Client: The target is a DUF2202 domain-containing protein from Bacillota.

Target sequence: MKNVKWTKLMALSLALLMPLIALGETPFGAAALSEGKTYTVEEMLTYAIQDEYLARAEYKVIMDAFGEQRPFINIMKAEGVHVQRLLPLFTAYGVTVPEDTALKHTVKPDSLAAAYEAGVTSKVNNIAMYEAFLKQEDLPDDVRAVFEALMRASGNHLRAFEGNANKQGMGNQNRAAGKGQQNNSNLNADENSEFMQGRGRRR

Starting binder: MSEDGKPLSLEEAKRELRERAKKLKPGEMTELSVKFRDADGDIKYEVRVLEAGEDLEEFLRELEEYDPIEVEIIF

Structure prediction before any mutation:
Amino acid sequence: MKNVKWTKLMALSLALLMPLIALGETPFGAAALSEGKTYTVEEMLTYAIQDEYLARAEYKVIMDAFGEQRPFINIMKAEGVHVQRLLPLFTAYGVTVPEDTALKHTVKPDSLAAAYEAGVTSKVNNIAMYEAFLKQEDLPDDVRAVFEALMRASGNHLRAFEGNANKQGMGNQNRAAGKGQQNNSNLNADENSEFMQGRGRRR
Amino acid sequence: MSEDGKPLSLEEAKRELRERAKKLKPGEMTELSVKFRDADGDIKYEVRVLEAGEDLEEFLRELEEYDPIEVEIIF
């Protein structure tokens, strides 16, 4: 009969309690969060702006690979708004704004379908990050107000990604009444069909 | 100014955006979500951003083209 000498757990316990986030990996954005942990205002602001940087970088990578298109182009602009809404809080709390290194944390999706799934996943994670921050009892009112608005905005972005992910490409192609088609009848190759086929640009 | 996040009609949103455009400083932007019905009849959401110095009347014309059910101004 095997015995339970697995109690060598004592020798393992301390070394195995080091999560391997990894000395090789710097926490970044929503990925920095751990269950049960609470965060300082400095940490919350840092992770929040990093996650907004990451979203913006992800959409740039997607559009470089698959062409400029809705909703990515508009949501990428919106991430710039989110960054601007965070910046005054850095000043108010004396926190240094981190360098935007988000591009090196991106992964290029293999297809446009995978890009939509990545957008959905990123927004779910972003919302979960703000939900975790908003549960902290000592959250200052000005920080709370910005995080609530950013979480609401990310909910809208999630709905935009989900709606487009469910289309098999037909919905965007059928927006023939859009201004882009009328205003761009002489657009280049992608544009000699009706614009509204999600051809990377709304106009 | 209306409360952020409140669902607005197109006309309410246009009025609010005209007021916000007057107050936007260089580099500032306003984010909004547009709920509309696409050509297939499906409910869709689109994100739009108004930047300081942007042609407001053109932006409002583009907003009208959605025939929006609701507009929500986020920031």

Consultant: All the structures and binding outcomes here are computed, not measured.

Client: If V47W goes into the binder, is the complex more or less stable?

Consultant: Much less stable, the predictions say. Val47, on the binder's second strand, makes a backbone hydrogen bond to the target's Asn74 and rests against Asn74, Ile75 and His157. Tryptophan keeps all of that and also reaches Asn156, but the binder shifts and its Lys44 leaves the target's Gly163. The site probably suits a compact side chain, and fitting a large ring disturbs the surroundings. The starting design remains the template.

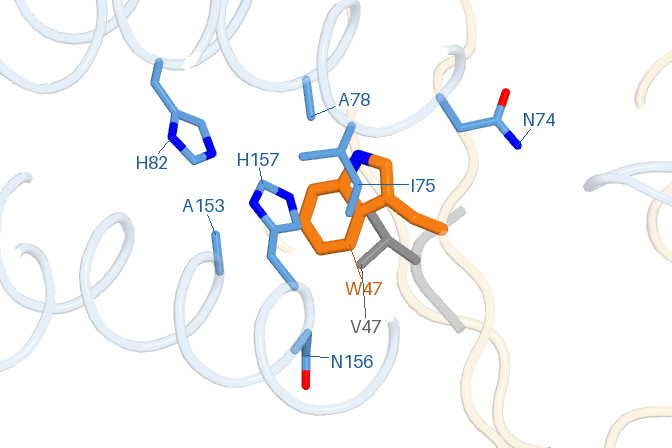
V47W, with the old side chain in gray, the new one in orange and target residues, including Asn74, Ile75, Asn156 and His157, in blue. Here and below, any dashes link polar atoms that lie close in one sampled model; only those that persist from model to model count as bonds in the text.

Client: True or false: D40H makes the binder weaker.

Consultant: False; predicted binding barely moves. Asp40, in a binder loop, forms a salt bridge with the target's Lys167, whereas histidine finds no lasting partner. The binder's Asp38 and Asp42 also pair with that lysine, which may make this charge dispensable. With no gain, Asp40 stays.

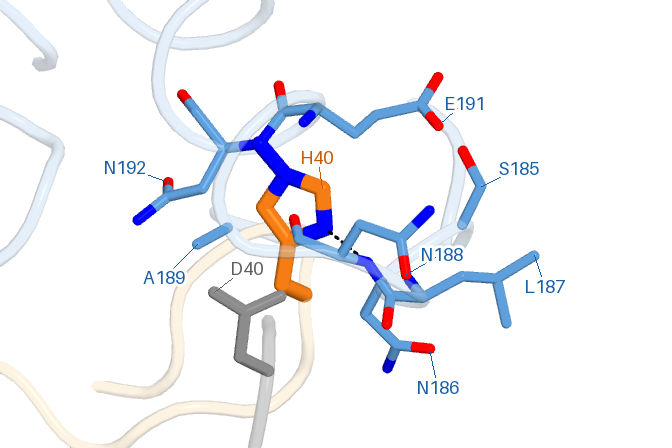
D40H, shown with target residues from the stretch between Ser185 and Asn192.

Client: Does E51D leave binding unchanged?

Consultant: No, predicted binding drops sharply. Glu51, on the second strand, only grazes the target's Lys77, yet with aspartate the binder has no reliable placement on the target. Aspartate keeps the charge but is a carbon shorter and generally less suited to strands. Either could matter, though so light a contact doesn't explain so large a loss. The template keeps Glu51.

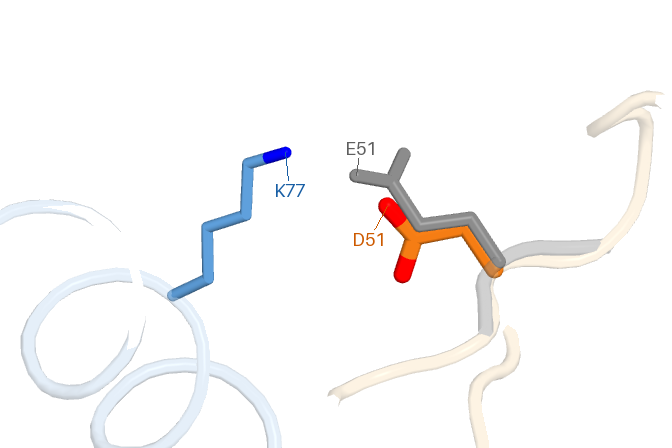
E51D, overlaid on the template's pose beside the target's Lys77.

Client: How does binding shift if the binder takes on Y45W?

Consultant: It is expected to stay about where it is. Tyr45, on the second strand, lies against Arg159 in a target helix, and tryptophan does the same despite some movement of the binder. Either aromatic ring can offer a flat face to an arginine, so the larger one seems to add nothing. Tyr45 is retained.

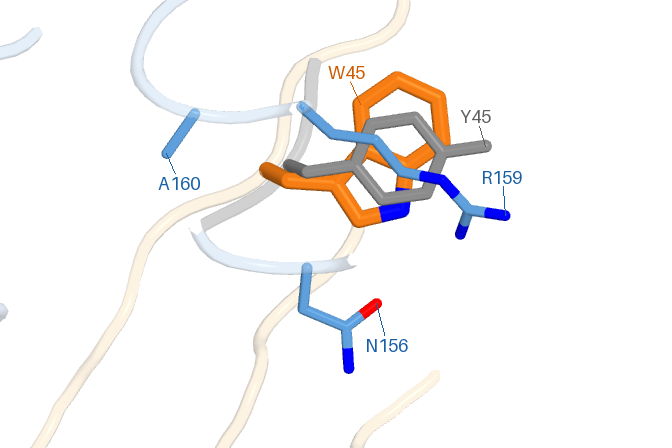
Y45W, with the target's Asn156, Arg159 and Ala160.

Client: Does the binder bind better or worse after E31K?

Consultant: Far worse, by prediction. Glu31, on the first strand, touches the target's Ala78 and hydrogen bonds to His82 and His157. With lysine, no dependable complex emerges. A carboxylate can accept hydrogen bonds from both histidines, while lysine's positively charged tip can only donate them, so the mutation likely removes an anchor. It is not kept.

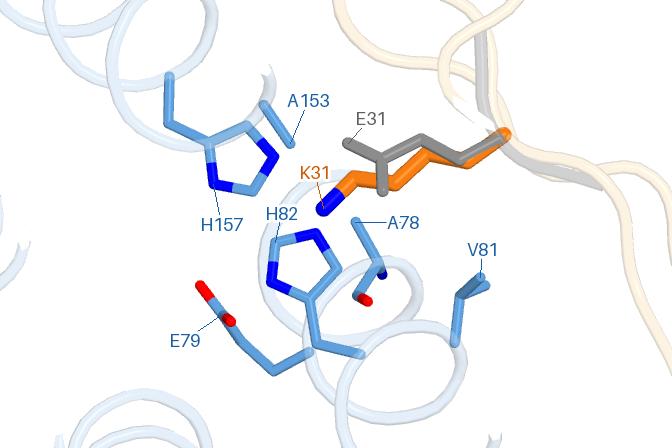
E31K, overlaid on the template's pose near the target's Ala78, His82 and His157.

Client: With V47K, is the complex more or less stable?

Consultant: It is predicted to be much less stable. The valine's contacts with the target's Asn74, Ile75 and His157 give way to an uncertain binding arrangement. Lysine brings a long, charged chain to a spot that holds a short, nonpolar one. Together with the tryptophan result, this suggests a need for a compact hydrophobic residue, whose branched shape may also steady the strand for its backbone bond to Asn74. Val47 stays.

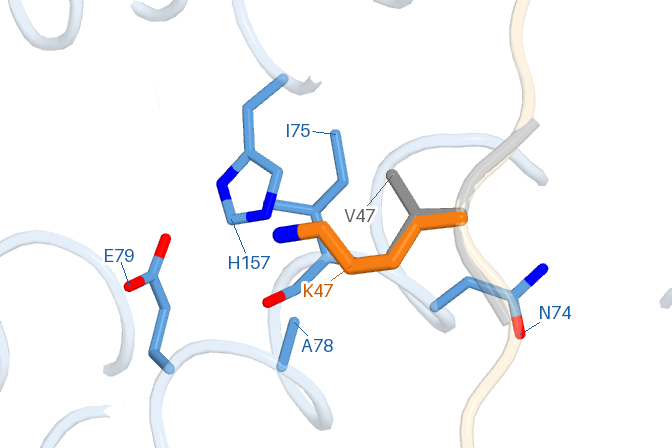
V47K, overlaid on the template's pose near the target's Asn74, Ile75 and His157.

Client: True or false: F75Y weakens binding.

Consultant: True, it is modelled as weaker. Phe75 ends the binder's third strand and nestles among the target's Val81, Arg85, Ala149 and Leu150. Tyrosine gains a hydrogen bond to His82 and still meets Arg85 and Ala149, but loses Val81 and Leu150. The binder's Val49 also slips off Val81. The hydroxyl appears to draw the ring away from a hydrophobic patch worth more than the new bond, so Phe75 is kept.

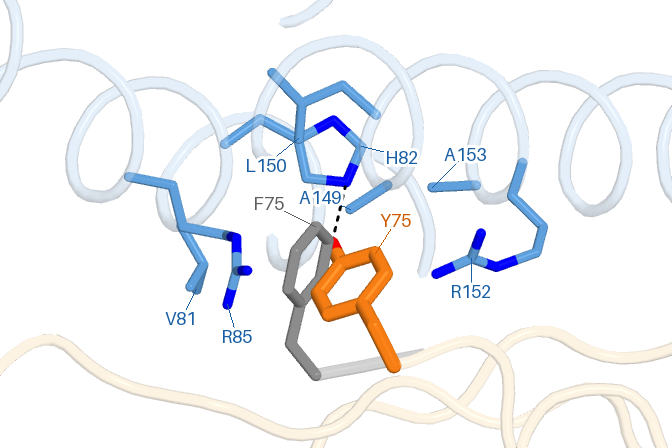
F75Y, with target residues including Val81, His82, Arg85, Ala149 and Leu150.

Client: Is binding unchanged by A39M?

Consultant: Yes, essentially unchanged in the predictions. Ala39 sits in a binder loop and just brushes the target's Asn174. Methionine makes no consistent contact, so its longer hydrophobic chain apparently has nothing to settle against. The template stays as it is.

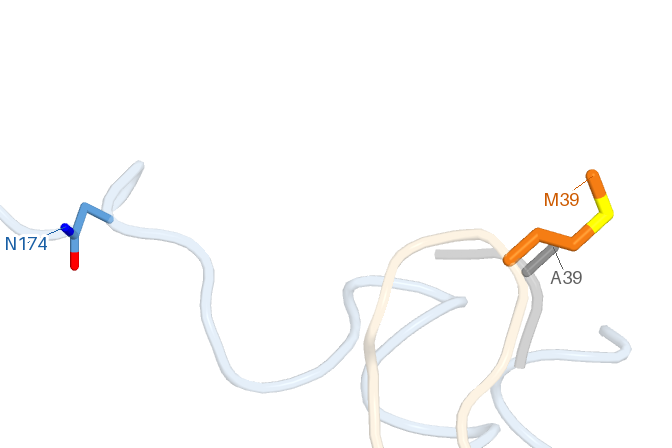
A39M, with the target's Asn174.

Client: What happens to binding with D4T?

Consultant: It is predicted to hold about level. Position 4, in a loop near the binder's N-terminus, only skims the target's Arg152 as either aspartate or threonine, so its charge probably contributes little. As the binder resettles, its Val47 loses touch with the target's His157 and its Glu72 loses a hydrogen bond to Asn156, without evident cost. The mutation is not carried forward.

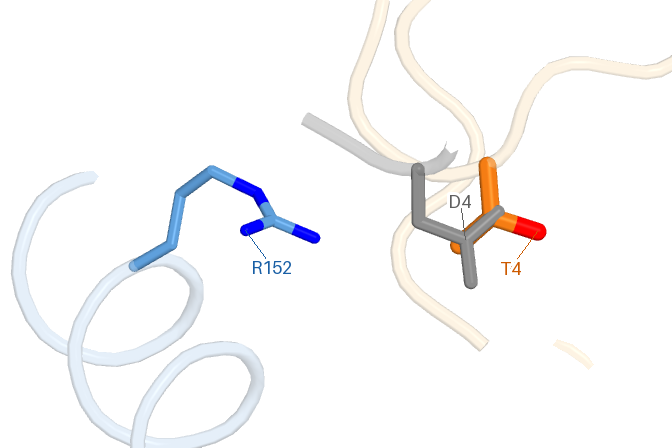
D4T, with the target's Arg152.

Client: Is binding better or worse after E31W?

Consultant: Much worse, according to the predictions. Tryptophan spreads across the target's Ala78, Val81, His82, Ala153, Asn156 and His157, but the glutamate's hydrogen bonds to the histidines are gone. The second strand also rearranges. The binder's Val49 picks up Asn74, while Lys44 leaves Gly163, Val47 leaves His157, and Glu46 loses its hydrogen bond to Asn74. Touching more surface does not seem to replace a well-matched polar group. Glu31 remains.

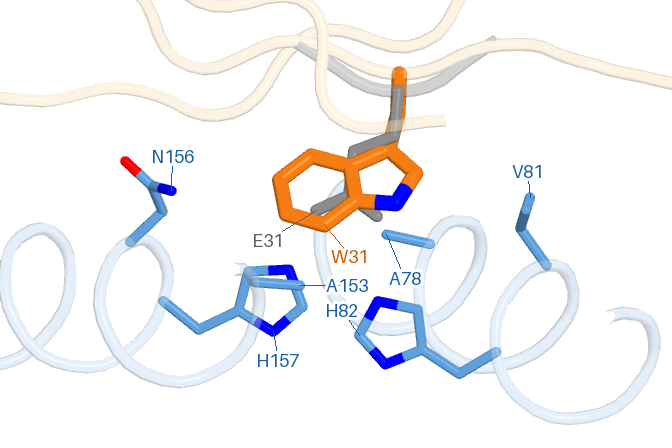
E31W, with the template overlaid on the mutant's pose, near the target's Ala78, Val81, His82, Ala153, Asn156 and His157.

Client: If S33A goes in, is the complex more or less stable?

Consultant: More stable, the predictions say. Ser33, on the first strand, rests against the target's Asn156 without hydrogen bonding to it. Alanine keeps that contact, and the binder adjusts its position. Covering an unpaired hydroxyl costs energy, so a plain methyl group may fit more comfortably, although the contacts alone don't establish the cause. The S33A mutant becomes the template.

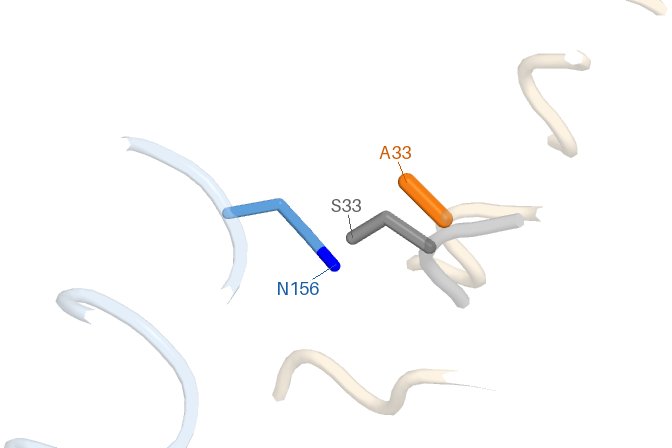
S33A, with the target's Asn156.

Client: True or false: adding E31V makes this template a weaker binder.

Consultant: True, it is predicted to be far weaker. In this template, Glu31 lies against the target's Ala78 and Val81 and still bonds to His82 and His157. With valine, the binder's placement becomes unreliable. Valine suits strands and might match the nonpolar neighbors, but it has nothing to offer the histidines as a hydrogen bond partner. It is dropped.

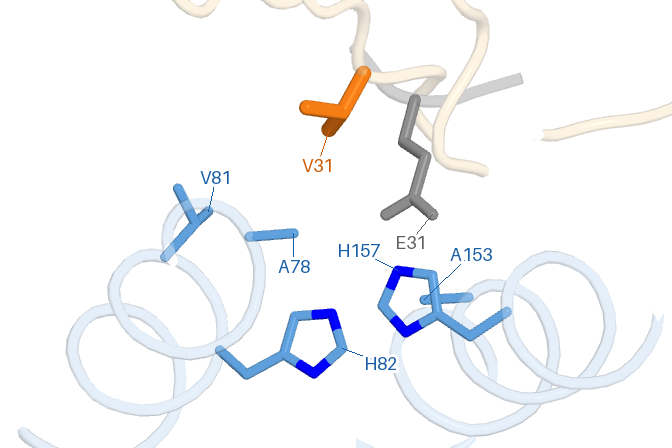
E31V, with the target's Ala78, Val81, His82, Ala153 and His157.

Client: Does E31I leave binding as it is?

Consultant: No, computed binding falls steeply, and again no convincing complex forms. Isoleucine offers more nonpolar surface than valine, but it too cannot bond to the target's His82 and His157. Positive, aromatic and branched aliphatic replacements all fare badly here, which points to the loss of the carboxylate as the shared cause. The template keeps Glu31.

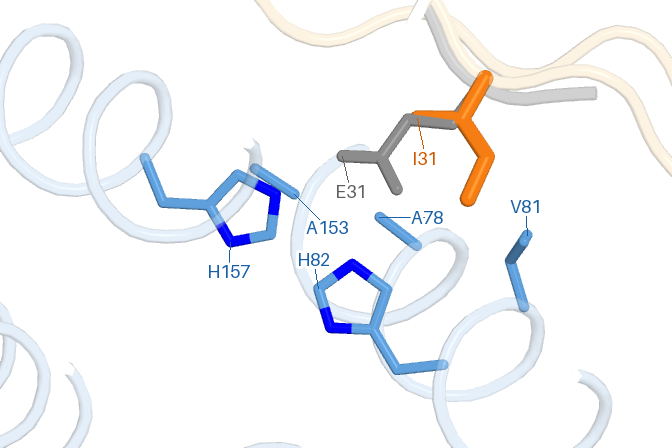
E31I, overlaid on the template's pose near the target's Ala78, Val81, His82 and His157.

Client: How does binding shift with K44R?

Consultant: It is predicted to strengthen. Lys44, on the second strand, lies against the target's Gly163 and Lys167, close to the latter's like charge. Arginine keeps the same partners and the same charge, while the binder moves and its Glu46 loses the hydrogen bond to the target's Asn74. Arginine's flat tip and more dispersed charge might sit better on the helix at Gly163, but the contacts show no clear reason for the gain. K44R joins S33A in the template.

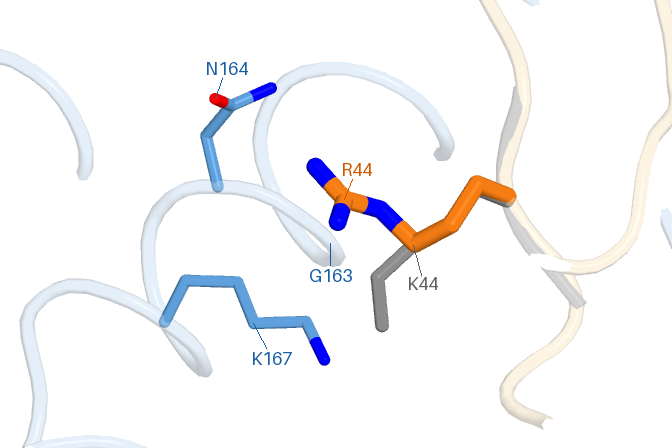
K44R, with the template overlaid on the mutant's pose, near the target's Gly163, Asn164 and Lys167.

Client: Does the binder do better or worse after M1F?

Consultant: Neither, predicted binding is similar. Met1, at the binder's N-terminal tip, has only a glancing contact with the target's Ala149, and phenylalanine finds no stable resting place on the target. A chain end is often mobile, which may be why a ring brings no benefit. Met1 stays.

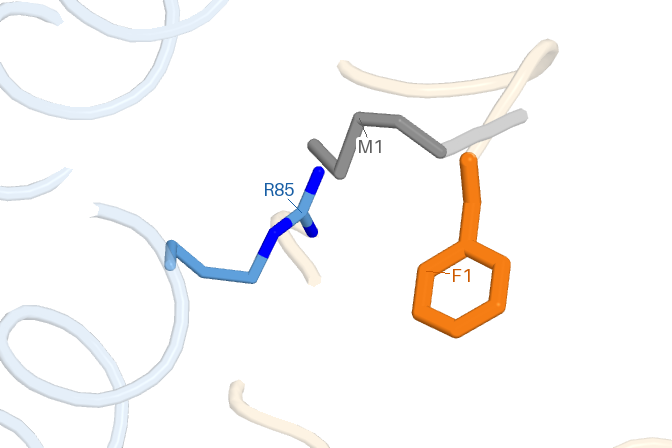
M1F, with the template overlaid on the mutant's pose, near the target's Arg85.

Client: Which design comes out best overall?

Consultant: The S33A/K44R binder. It is predicted to bind far better than the starting design, and its interface is modelled with confidence.

Final binder: MSEDGKPLSLEEAKRELRERAKKLKPGEMTELAVKFRDADGDIRYEVRVLEAGEDLEEFLRELEEYDPIEVEIIF

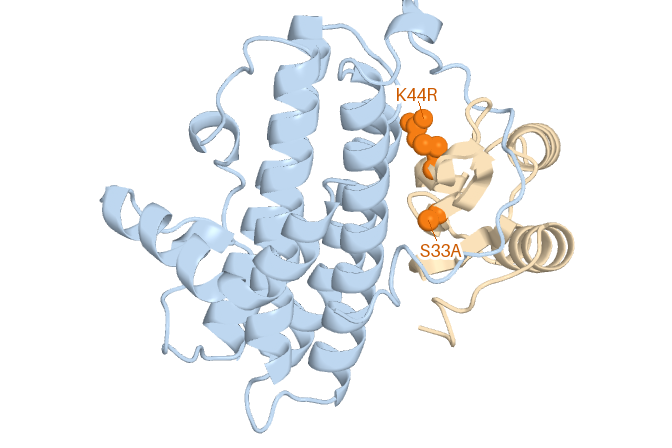
The final complex, with the target in pale blue, the binder in pale orange and the side chains changed by S33A/K44R as orange spheres.

Client: So what does this target want from a binder?

Consultant: The predictions favor strands laid across its helices, with a polar anchor among close nonpolar contacts. The anchor is the binder's Glu31, bonded to the target's His82 and His157. Position 47 favors a compact hydrophobic residue like valine against Ile75 and His157, with its backbone bonded to Asn74. Position 75 favors phenylalanine on the patch around Val81 and Leu150.

Around these, the predictions prefer alanine to serine at 33, facing the target's Asn156, and arginine to lysine at 44, facing Gly163 and Lys167. Glutamate is preferred to aspartate at 51, and in the final model it forms a salt bridge with Lys77, hinting that its reach matters. Either tyrosine or tryptophan serves at 45, against Arg159. Acidic binder residues also pair with Lys167 and Arg152, though Asp40 appears dispensable, and the mutations at 1, 4 and 39 make little difference.

The predictions argue against giving up the carboxylate at 31, adding bulk or positive charge at 47, shortening the side chain at 51, or putting a hydroxyl on the ring at 75. They favor a side chain whose size and chemistry match its site over one that simply touches more of the target.